# Side-chain substitutions in a minibinder against a STAS/SEC14 domain protein

How does a small protein grip a greasy helix bordered by charge? That is the problem posed by this site on a STAS/SEC14 domain-containing protein from Sandaracinus amylolyticus. Its nonpolar side chains can be shielded from water, while nearby arginines and backbone groups need either water or polar partners. All structures and binding effects described here come from computation rather than measurement.

Target sequence: MASIRFDDSQFPLVVTEWPDGEITDAELEQWIAKCTAGWPRGRQITLHLGMRATGLTSLQRKRMSEFAKTNERMLAKVIVATAIVADSPVVRGIITAINWLAPPPYAQRVFARRGEAETWLREQLAADRAA

Starting binder, 85 residues: SYRDLYFFAPYLDGPIPVSPGIPPEQRRLAEEFLALARETLARLRAVEAQSSGEDLAERSRRVEARSDGRFRELDRRMLRVEAAQ

Computed backbone of the complex, before any changes:
Amino acid sequence: MASIRFDDSQFPLVVTEWPDGEITDAELEQWIAKCTAGWPRGRQITLHLGMRATGLTSLQRKRMSEFAKTNERMLAKVIVATAIVADSPVVRGIITAINWLAPPPYAQRVFARRGEAETWLREQLAADRAA
Amino acid sequence: SYRDLYFFAPYLDGPIPVSPGIPPEQRRLAEEFLALARETLARLRAVEAQSSGEDLAERSRRVEARSDGRFRELDRRMLRVEAAQ
Repeated sequence: MASIRFDDSQFPLVVTEWPDGEITDAELEQWIAKCTAGWPRGRQITLHLGMRATGLTSLQRKRMSEFAKTNERMLAKVIVATAIVADSPVVRGIITAINWLAPPPYAQRVFARRGEAETWLREQLAADRAA
Repeated sequence: SYRDLYFFAPYLDGPIPVSPGIPPEQRRLAEEFLALARETLARLRAVEAQSSGEDLAERSRRVEARSDGRFRELDRRMLRVEAAQ
């Protein structure tokens, strides 16, 4: 049975691995709670894996939008950068387009490979610490 | 995979918010990509409505093949814009 995997064992790197297929509303709320519980630990870089096959329902997308809006100030304060790994050019392009049209309050980029994403995230974190 | 278009249909079928102040080149390119995605999804849906079995698979592959070069070109242009940032 697939579920969202949340891994903060390498903080300040916080990793979410999205399952292939549907996500329950309860599972989404649990993930949101884990994210917010970790914000007091301070500035962090976040990595999202498995985005090629994950789809949110209309209601779940609305919930994510509300979460982002309600917490915009805290996200801007805590999140240094977010990287999304998607090996599909279609997925990468759609996510990039949406984020260019409605950018989040932190740096965000999409990558084909995890290694590239982690390298970029570490650069963002180093730049943040030097400022 | 073009199967991913169906997962994004709720985003593609509705309005996508546009923030003020987006660089015009980025806005045009983003809108072009989403227009291609919408067009491709509409063609795939039309094939599904008219076909089944092996005919469905063959016609779907032709739609995907026609869009593939444009998706790759737009993806490459988007990556170039990000690298220039």

The site centers on the target's helical stretch from P89 to L101, which the binder meets with three helices and a loop. Each trial modifies the working design, meaning the best design so far, and is judged against it.

Trial 1. The modeled complex suggests that V81A leaves binding about the same. In binder helix 3, V81 rests against target W100, whereas the shorter alanine hardly reaches it. This contact appears to contribute little, and the starting sequence remains the working design.

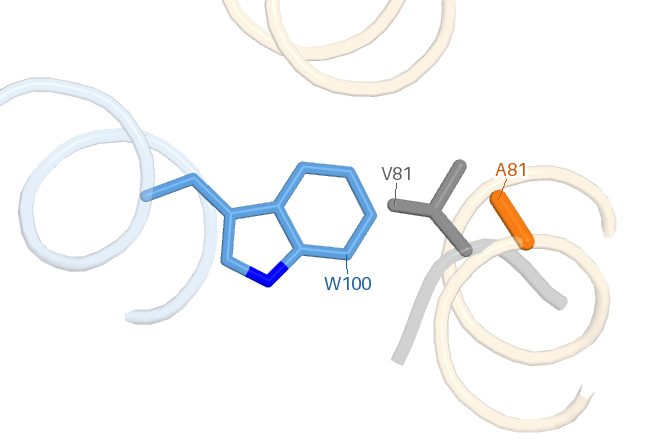
V81A beside target W100, with the old side chain in gray, the new in orange and the target in blue. Only one of the repeated predictions is pictured each time, with dashes for its possible hydrogen bonds; some don't hold up in repeat predictions, and the text doesn't count them.

Trial 2. V18T+Q26K+A46R is predicted to favor binding. In the binder's loop, threonine lies against target L101 as valine did. In helix 2, lysine takes over glutamine's contact with target W100, and position 46 has no lasting target contact before or after. The contacts do not explain the gain or single out its source. All three substitutions enter the working design.

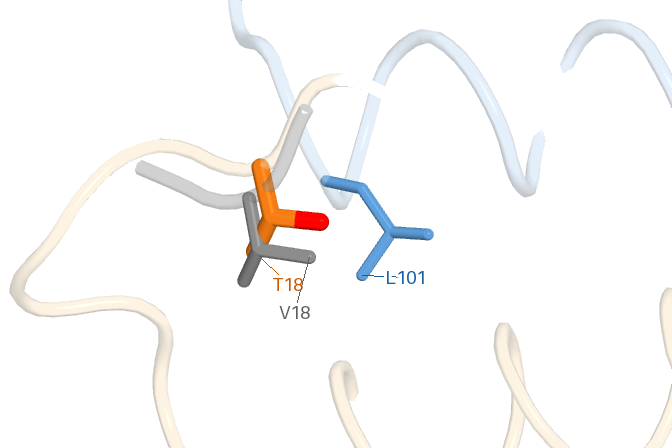
V18T beside target L101.

Trial 3. For F7V+Y11V+K26E, the computed consequence for binding is no real difference. In binder helix 1, V7 preserves contact with target A53 and T54, while V11 largely withdraws from target I98. Binder E26 still meets target W100, although binder E82 loses its hydrogen bond to that residue. These changes may be individually minor or may offset one another. None is kept.

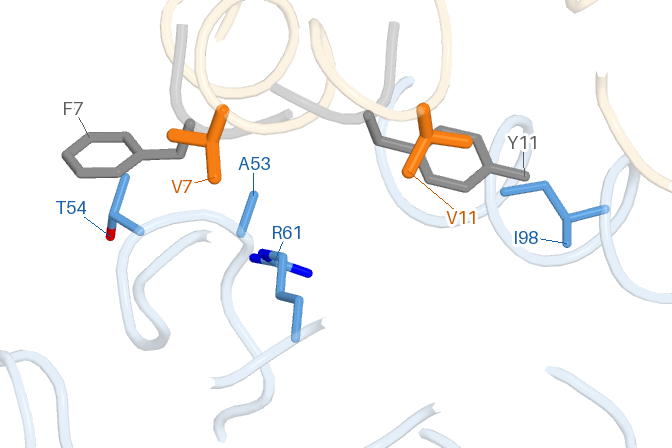
F7V+Y11V with target A53, T54, R61 and I98.

Trial 4. Against the working design, L79Q is a predicted win. The helix 3 leucine has no persistent target contact, but glutamine brushes target T96, R109 and V110. Binder R72 and D75 also settle against target P89, while binder F8 and A37 lose contact with target V91 and I94, respectively. An amide plausibly suits this more polar edge better than a hydrocarbon does. L79Q is carried forward.

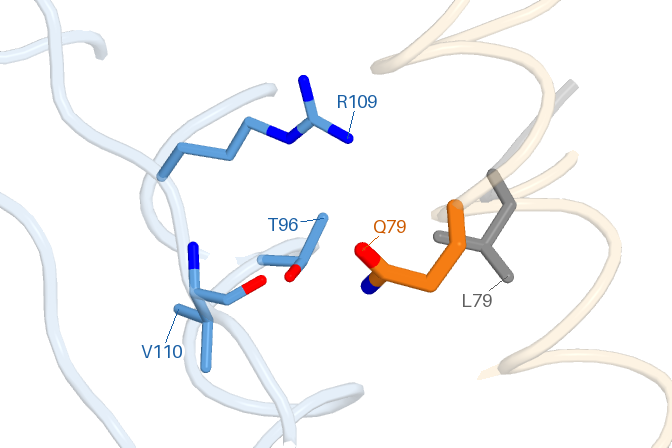
L79Q with target T96, R109 and V110.

Trial 5. Predicted affinity after R72I stands about level with that of the working design. Both side chains reach from binder helix 3 to target P89, suggesting that a nonpolar surface can serve here without arginine's charge. The working design retains R72.

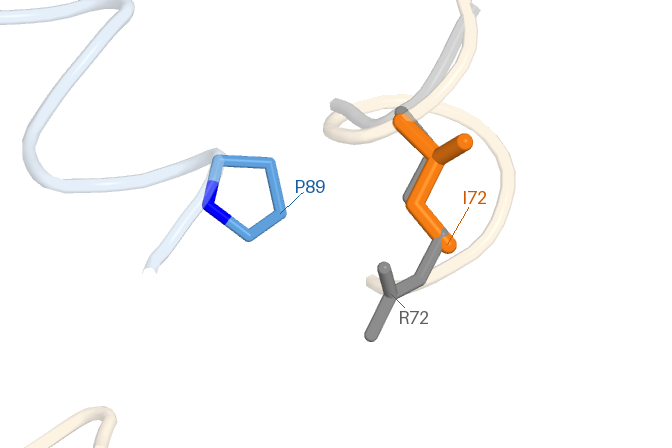
R72I beside target P89.

Trial 6. The modeled complex suggests that L34M+F71N+E82D greatly loosens binding. In helix 2, binder M34 maintains contact with target A97. In helix 3, N71 only grazes target P89 and V90, where phenylalanine sat against V90. Binder D82 keeps the hydrogen bond to target W100 but loses a backbone hydrogen bond with target R109. Lost aromatic packing and a shorter acidic side chain are both plausible causes, though no substitution is tested alone. The set is discarded.

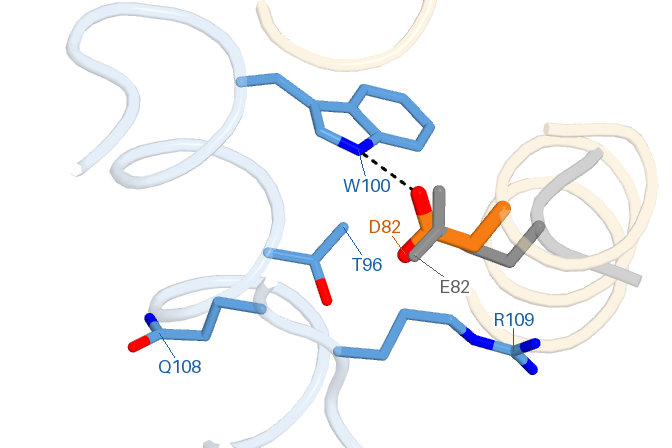
E82D with target T96, W100, Q108 and R109.

Trial 7. F7I+I22F+R72Y is predicted to strongly disfavor binding. Binder I7 retains target A53 and T54 but no longer reaches R61. In the loop, F22 keeps target L101 and trades P103 for W100, while binder Y72 loses target P89. The bulky new rings may disturb how the binder sits, but their effects cannot be separated from that of F7I. The working design is unchanged.

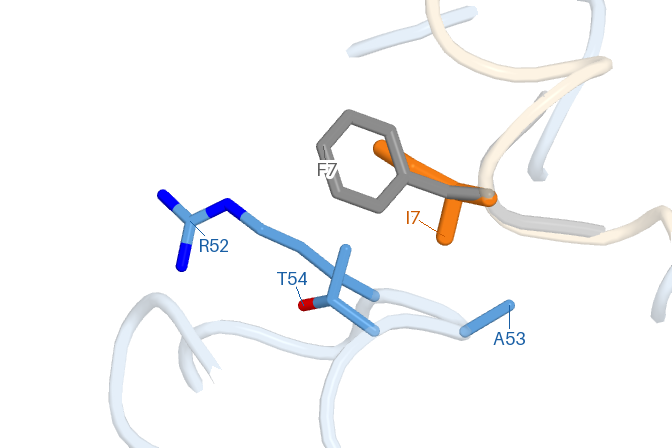
F7I with target R52, A53 and T54, the old binder overlaid on the new pose.

Trial 8. K26M has a computed consequence for complex formation: a loss. Methionine lies against target W100 just as lysine does. Elsewhere, the binder gains contacts with target I94, L101 and P103, while its F7 loses target R61. These shifts give no clear explanation, but they show that a greasier side chain beside tryptophan need not help. K26 stays.

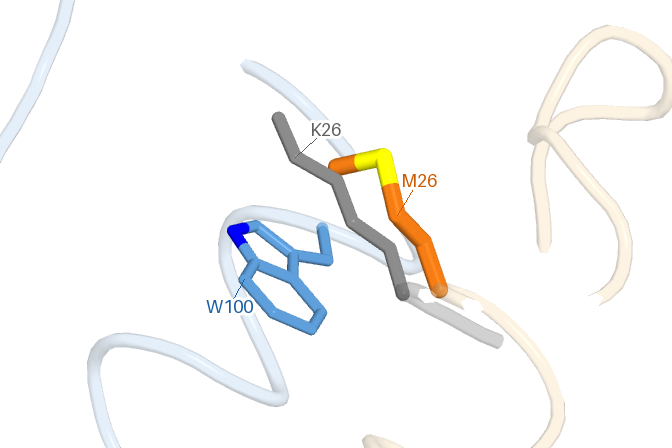
K26M beside target W100.

Trial 9. Against the working design, T18V+I22V+K26Q is expected to lose on binding. Binder positions 18 and 26 revert to their starting residues and still touch target L101 and W100, respectively. The shortened loop residue V22 holds target L101 but lets go of P103. Either that lost contact or the partial reversal of trial 2 could be responsible, and the set is dropped.

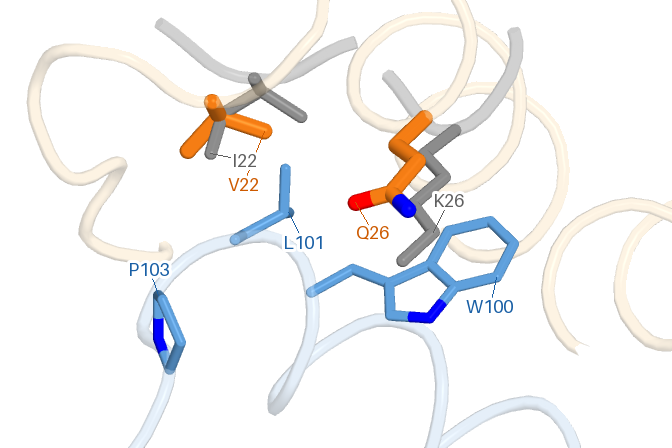
I22V+K26Q with target W100, L101 and P103.

Trial 10. Predicted affinity after M78G falls far below that of the working design. From binder helix 3, methionine spreads across target G93, T96, A97 and W100, whereas glycine makes only glancing contact with W100. Removing the side chain probably leaves a gap in the interface, and glycine may also destabilize the helix. M78 is retained.

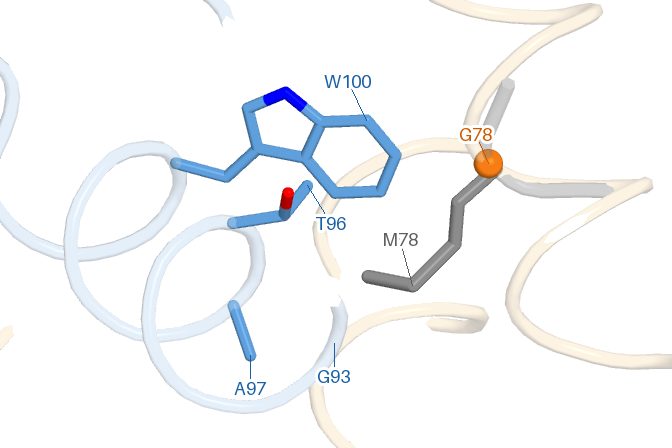
M78G with target G93, T96, A97 and W100.

Trial 11. In the modeled complex, L34A loosens binding sharply. Leucine extends from binder helix 2 to target A97, and alanine makes no sustained contact. Because the target's side chain is so small here, the binder probably has to supply the bulk that fills the space. The working design keeps L34.

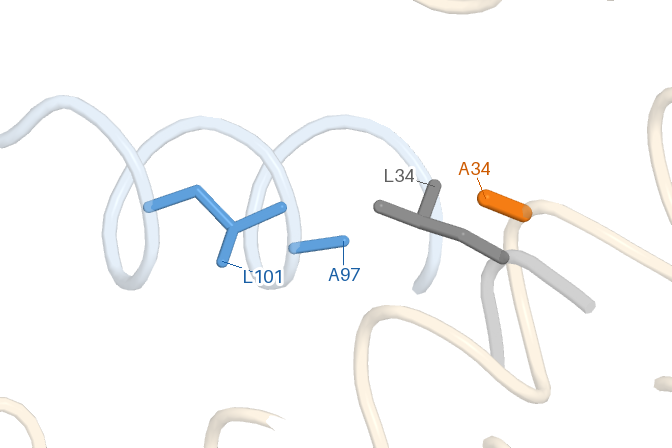
L34A with target A97 and L101.

Trial 12. F7K+R27P+L29Q is predicted to weigh heavily against binding. Binder K7 keeps target A53 but loses T54 and R61. In helix 2, P27 skims target L101 as arginine did, and Q29 still meets target W100. Lysine may be repelled by target R61, proline may distort the helix, and glutamine offers less nonpolar surface than leucine. The trial cannot distinguish these explanations, and nothing is kept.

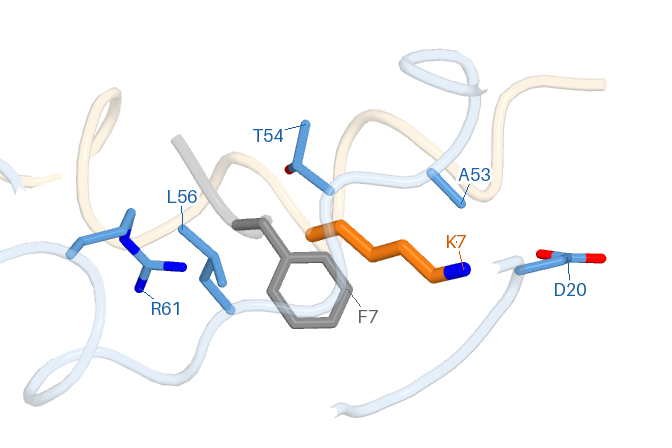
F7K with target D20, A53, T54, L56 and R61.

Trial 13. The computed consequence of Y11A is essentially no change in binding. This helix 1 position loses its contact with target I98, while binder I16 and A37 pick up target L101 and I94, respectively. Either the tyrosine contributes little or the new contacts compensate. Y11 remains in the working design.

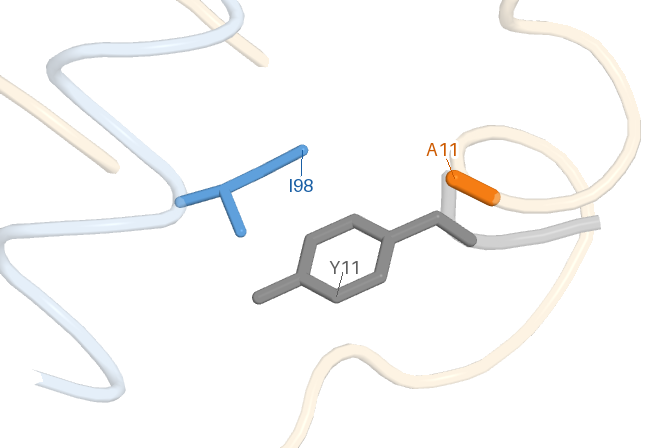
Y11A beside target I98.

Trial 14. D4S is predicted to beat the working design on binding. In binder helix 1, aspartate presses against target A53 and V91, while serine only lightly touches those residues and target R52, T54 and V90. Binder A37 also gains contact with target I94. A reasonable inference is that serine avoids the cost of holding a charge against nonpolar surface. D4S is carried forward.

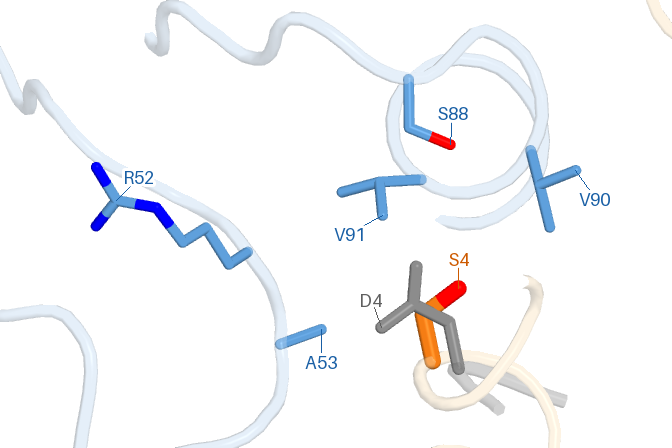
D4S with target R52, A53, S88, V90 and V91.

Trial 15. Modeled affinity after F8E stands far below that of the working design. The helix 1 phenylalanine nestles among target A53, I94 and I98. Glutamate gives up this packing for a backbone hydrogen bond with target R61, and contacts shift as far away as binder helix 3. That polar bond seems a poor exchange for a ring buried in a hydrophobic patch. F8 stays.

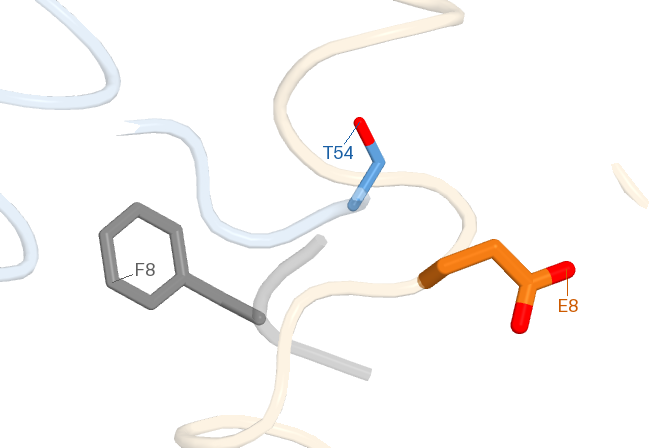
F8E with target T54, the old binder overlaid on the new pose.

Trial 16. L34M+E82L+A83G is expected to strongly disfavor binding. Binder M34 still touches target A97. In helix 3, L82 rests on target W100 but loses the hydrogen bond to it and the contact with target R109, and G83 gives up a faint contact with R109 too. The loss of glutamate's polar interactions is a plausible cause. However, this trial and trial 6 both combine a change at binder position 82 with L34M, so neither can be assigned the blame. The set is rejected.

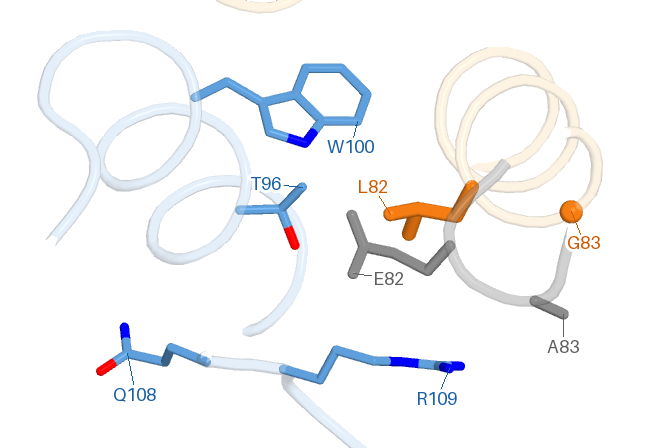
E82L+A83G with target T96, W100, Q108 and R109.

Trial 17. For F8Q+Y11V+E82L, the computed consequence is a large loss of binding. Binder Q8 retains target I94 but loses A53 and I98, V11 keeps target I98 and adds R61, and L82 again lacks the hydrogen bond to target W100 and the contact with R109. Since binder position 11 tolerates smaller residues in earlier trials, F8Q and E82L are the likelier causes. None is adopted.

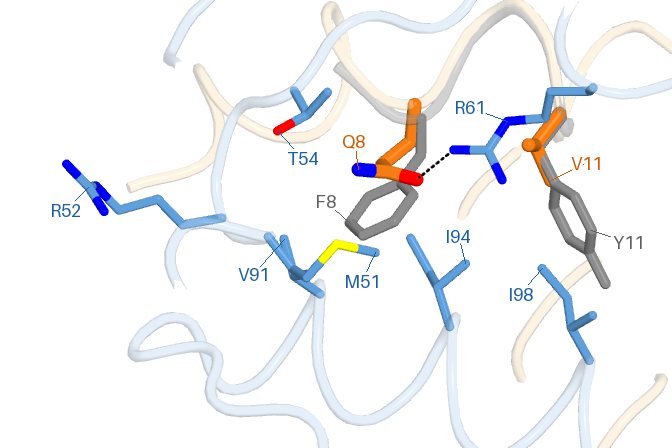
F8Q+Y11V with target M51, R52, T54, R61, V91, I94 and I98, the old binder overlaid on the new pose.

Trial 18. Against the working design, I16L is a predicted tie. The loop isoleucine only grazes target L101, and leucine has no stable target contact. Binder T18 also loses its contact with target L101, and binder S19 its backbone-to-backbone hydrogen bond with that residue, which suggests some latitude in how the loop lies. I16 is retained.

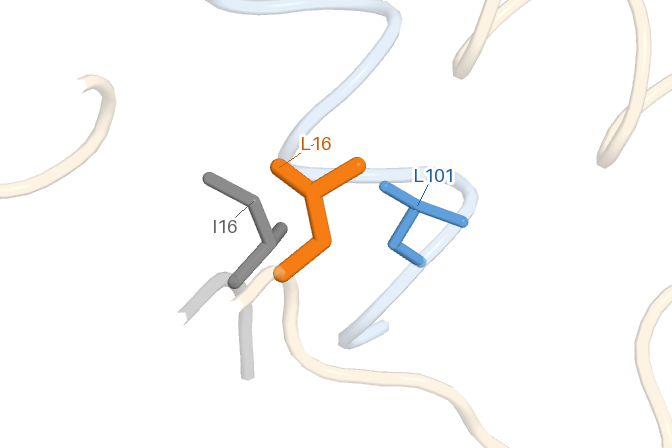
I16L beside target L101.

The best design overall emerges from trial 14 and carries D4S+V18T+Q26K+A46R+L79Q. It is predicted to bind far better than the starting design, and its interface is modeled with confidence.

Final sequence: SYRSLYFFAPYLDGPIPTSPGIPPEKRRLAEEFLALARETLARLRRVEAQSSGEDLAERSRRVEARSDGRFRELDRRMQRVEAAQ

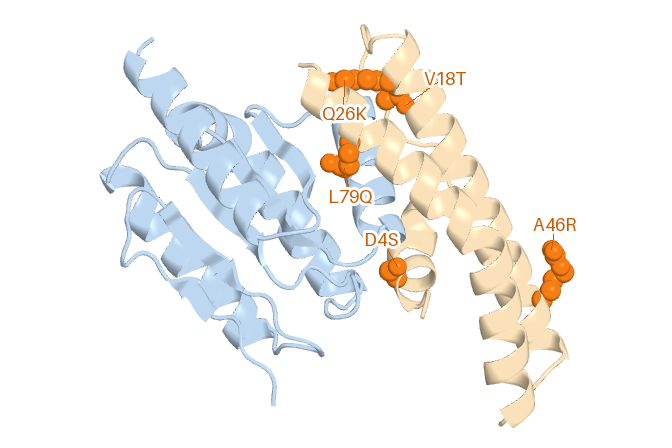
The final complex, with the target in pale blue, the binder in pale orange and side chains that differ from the start as orange spheres.

The predictions favor a binder that covers the target's hydrophobic helix with substantial nonpolar side chains. The clearest cases are binder F8 against target A53, I94 and I98, binder L34 against target A97, and binder M78 across target G93, T96, A97 and W100. Binder F71 on target V90 and I22 on target L101 and P103 may matter too, though they are changed only in combinations. Binder F33 also covers this helix but is untested.

Around that core, the predictions favor polar residues on the binder: a small, neutral serine at 4, glutamine at 79 and lysine over methionine at 26. Less directly, they support glutamate at 82, where it reaches target W100 and R109. Binder positions 11, 16, 72 and 81 each accept at least one alternative with little predicted effect. The changes to avoid are placing charge against the target's nonpolar patches and cutting back the side chains that fill the center of the interface.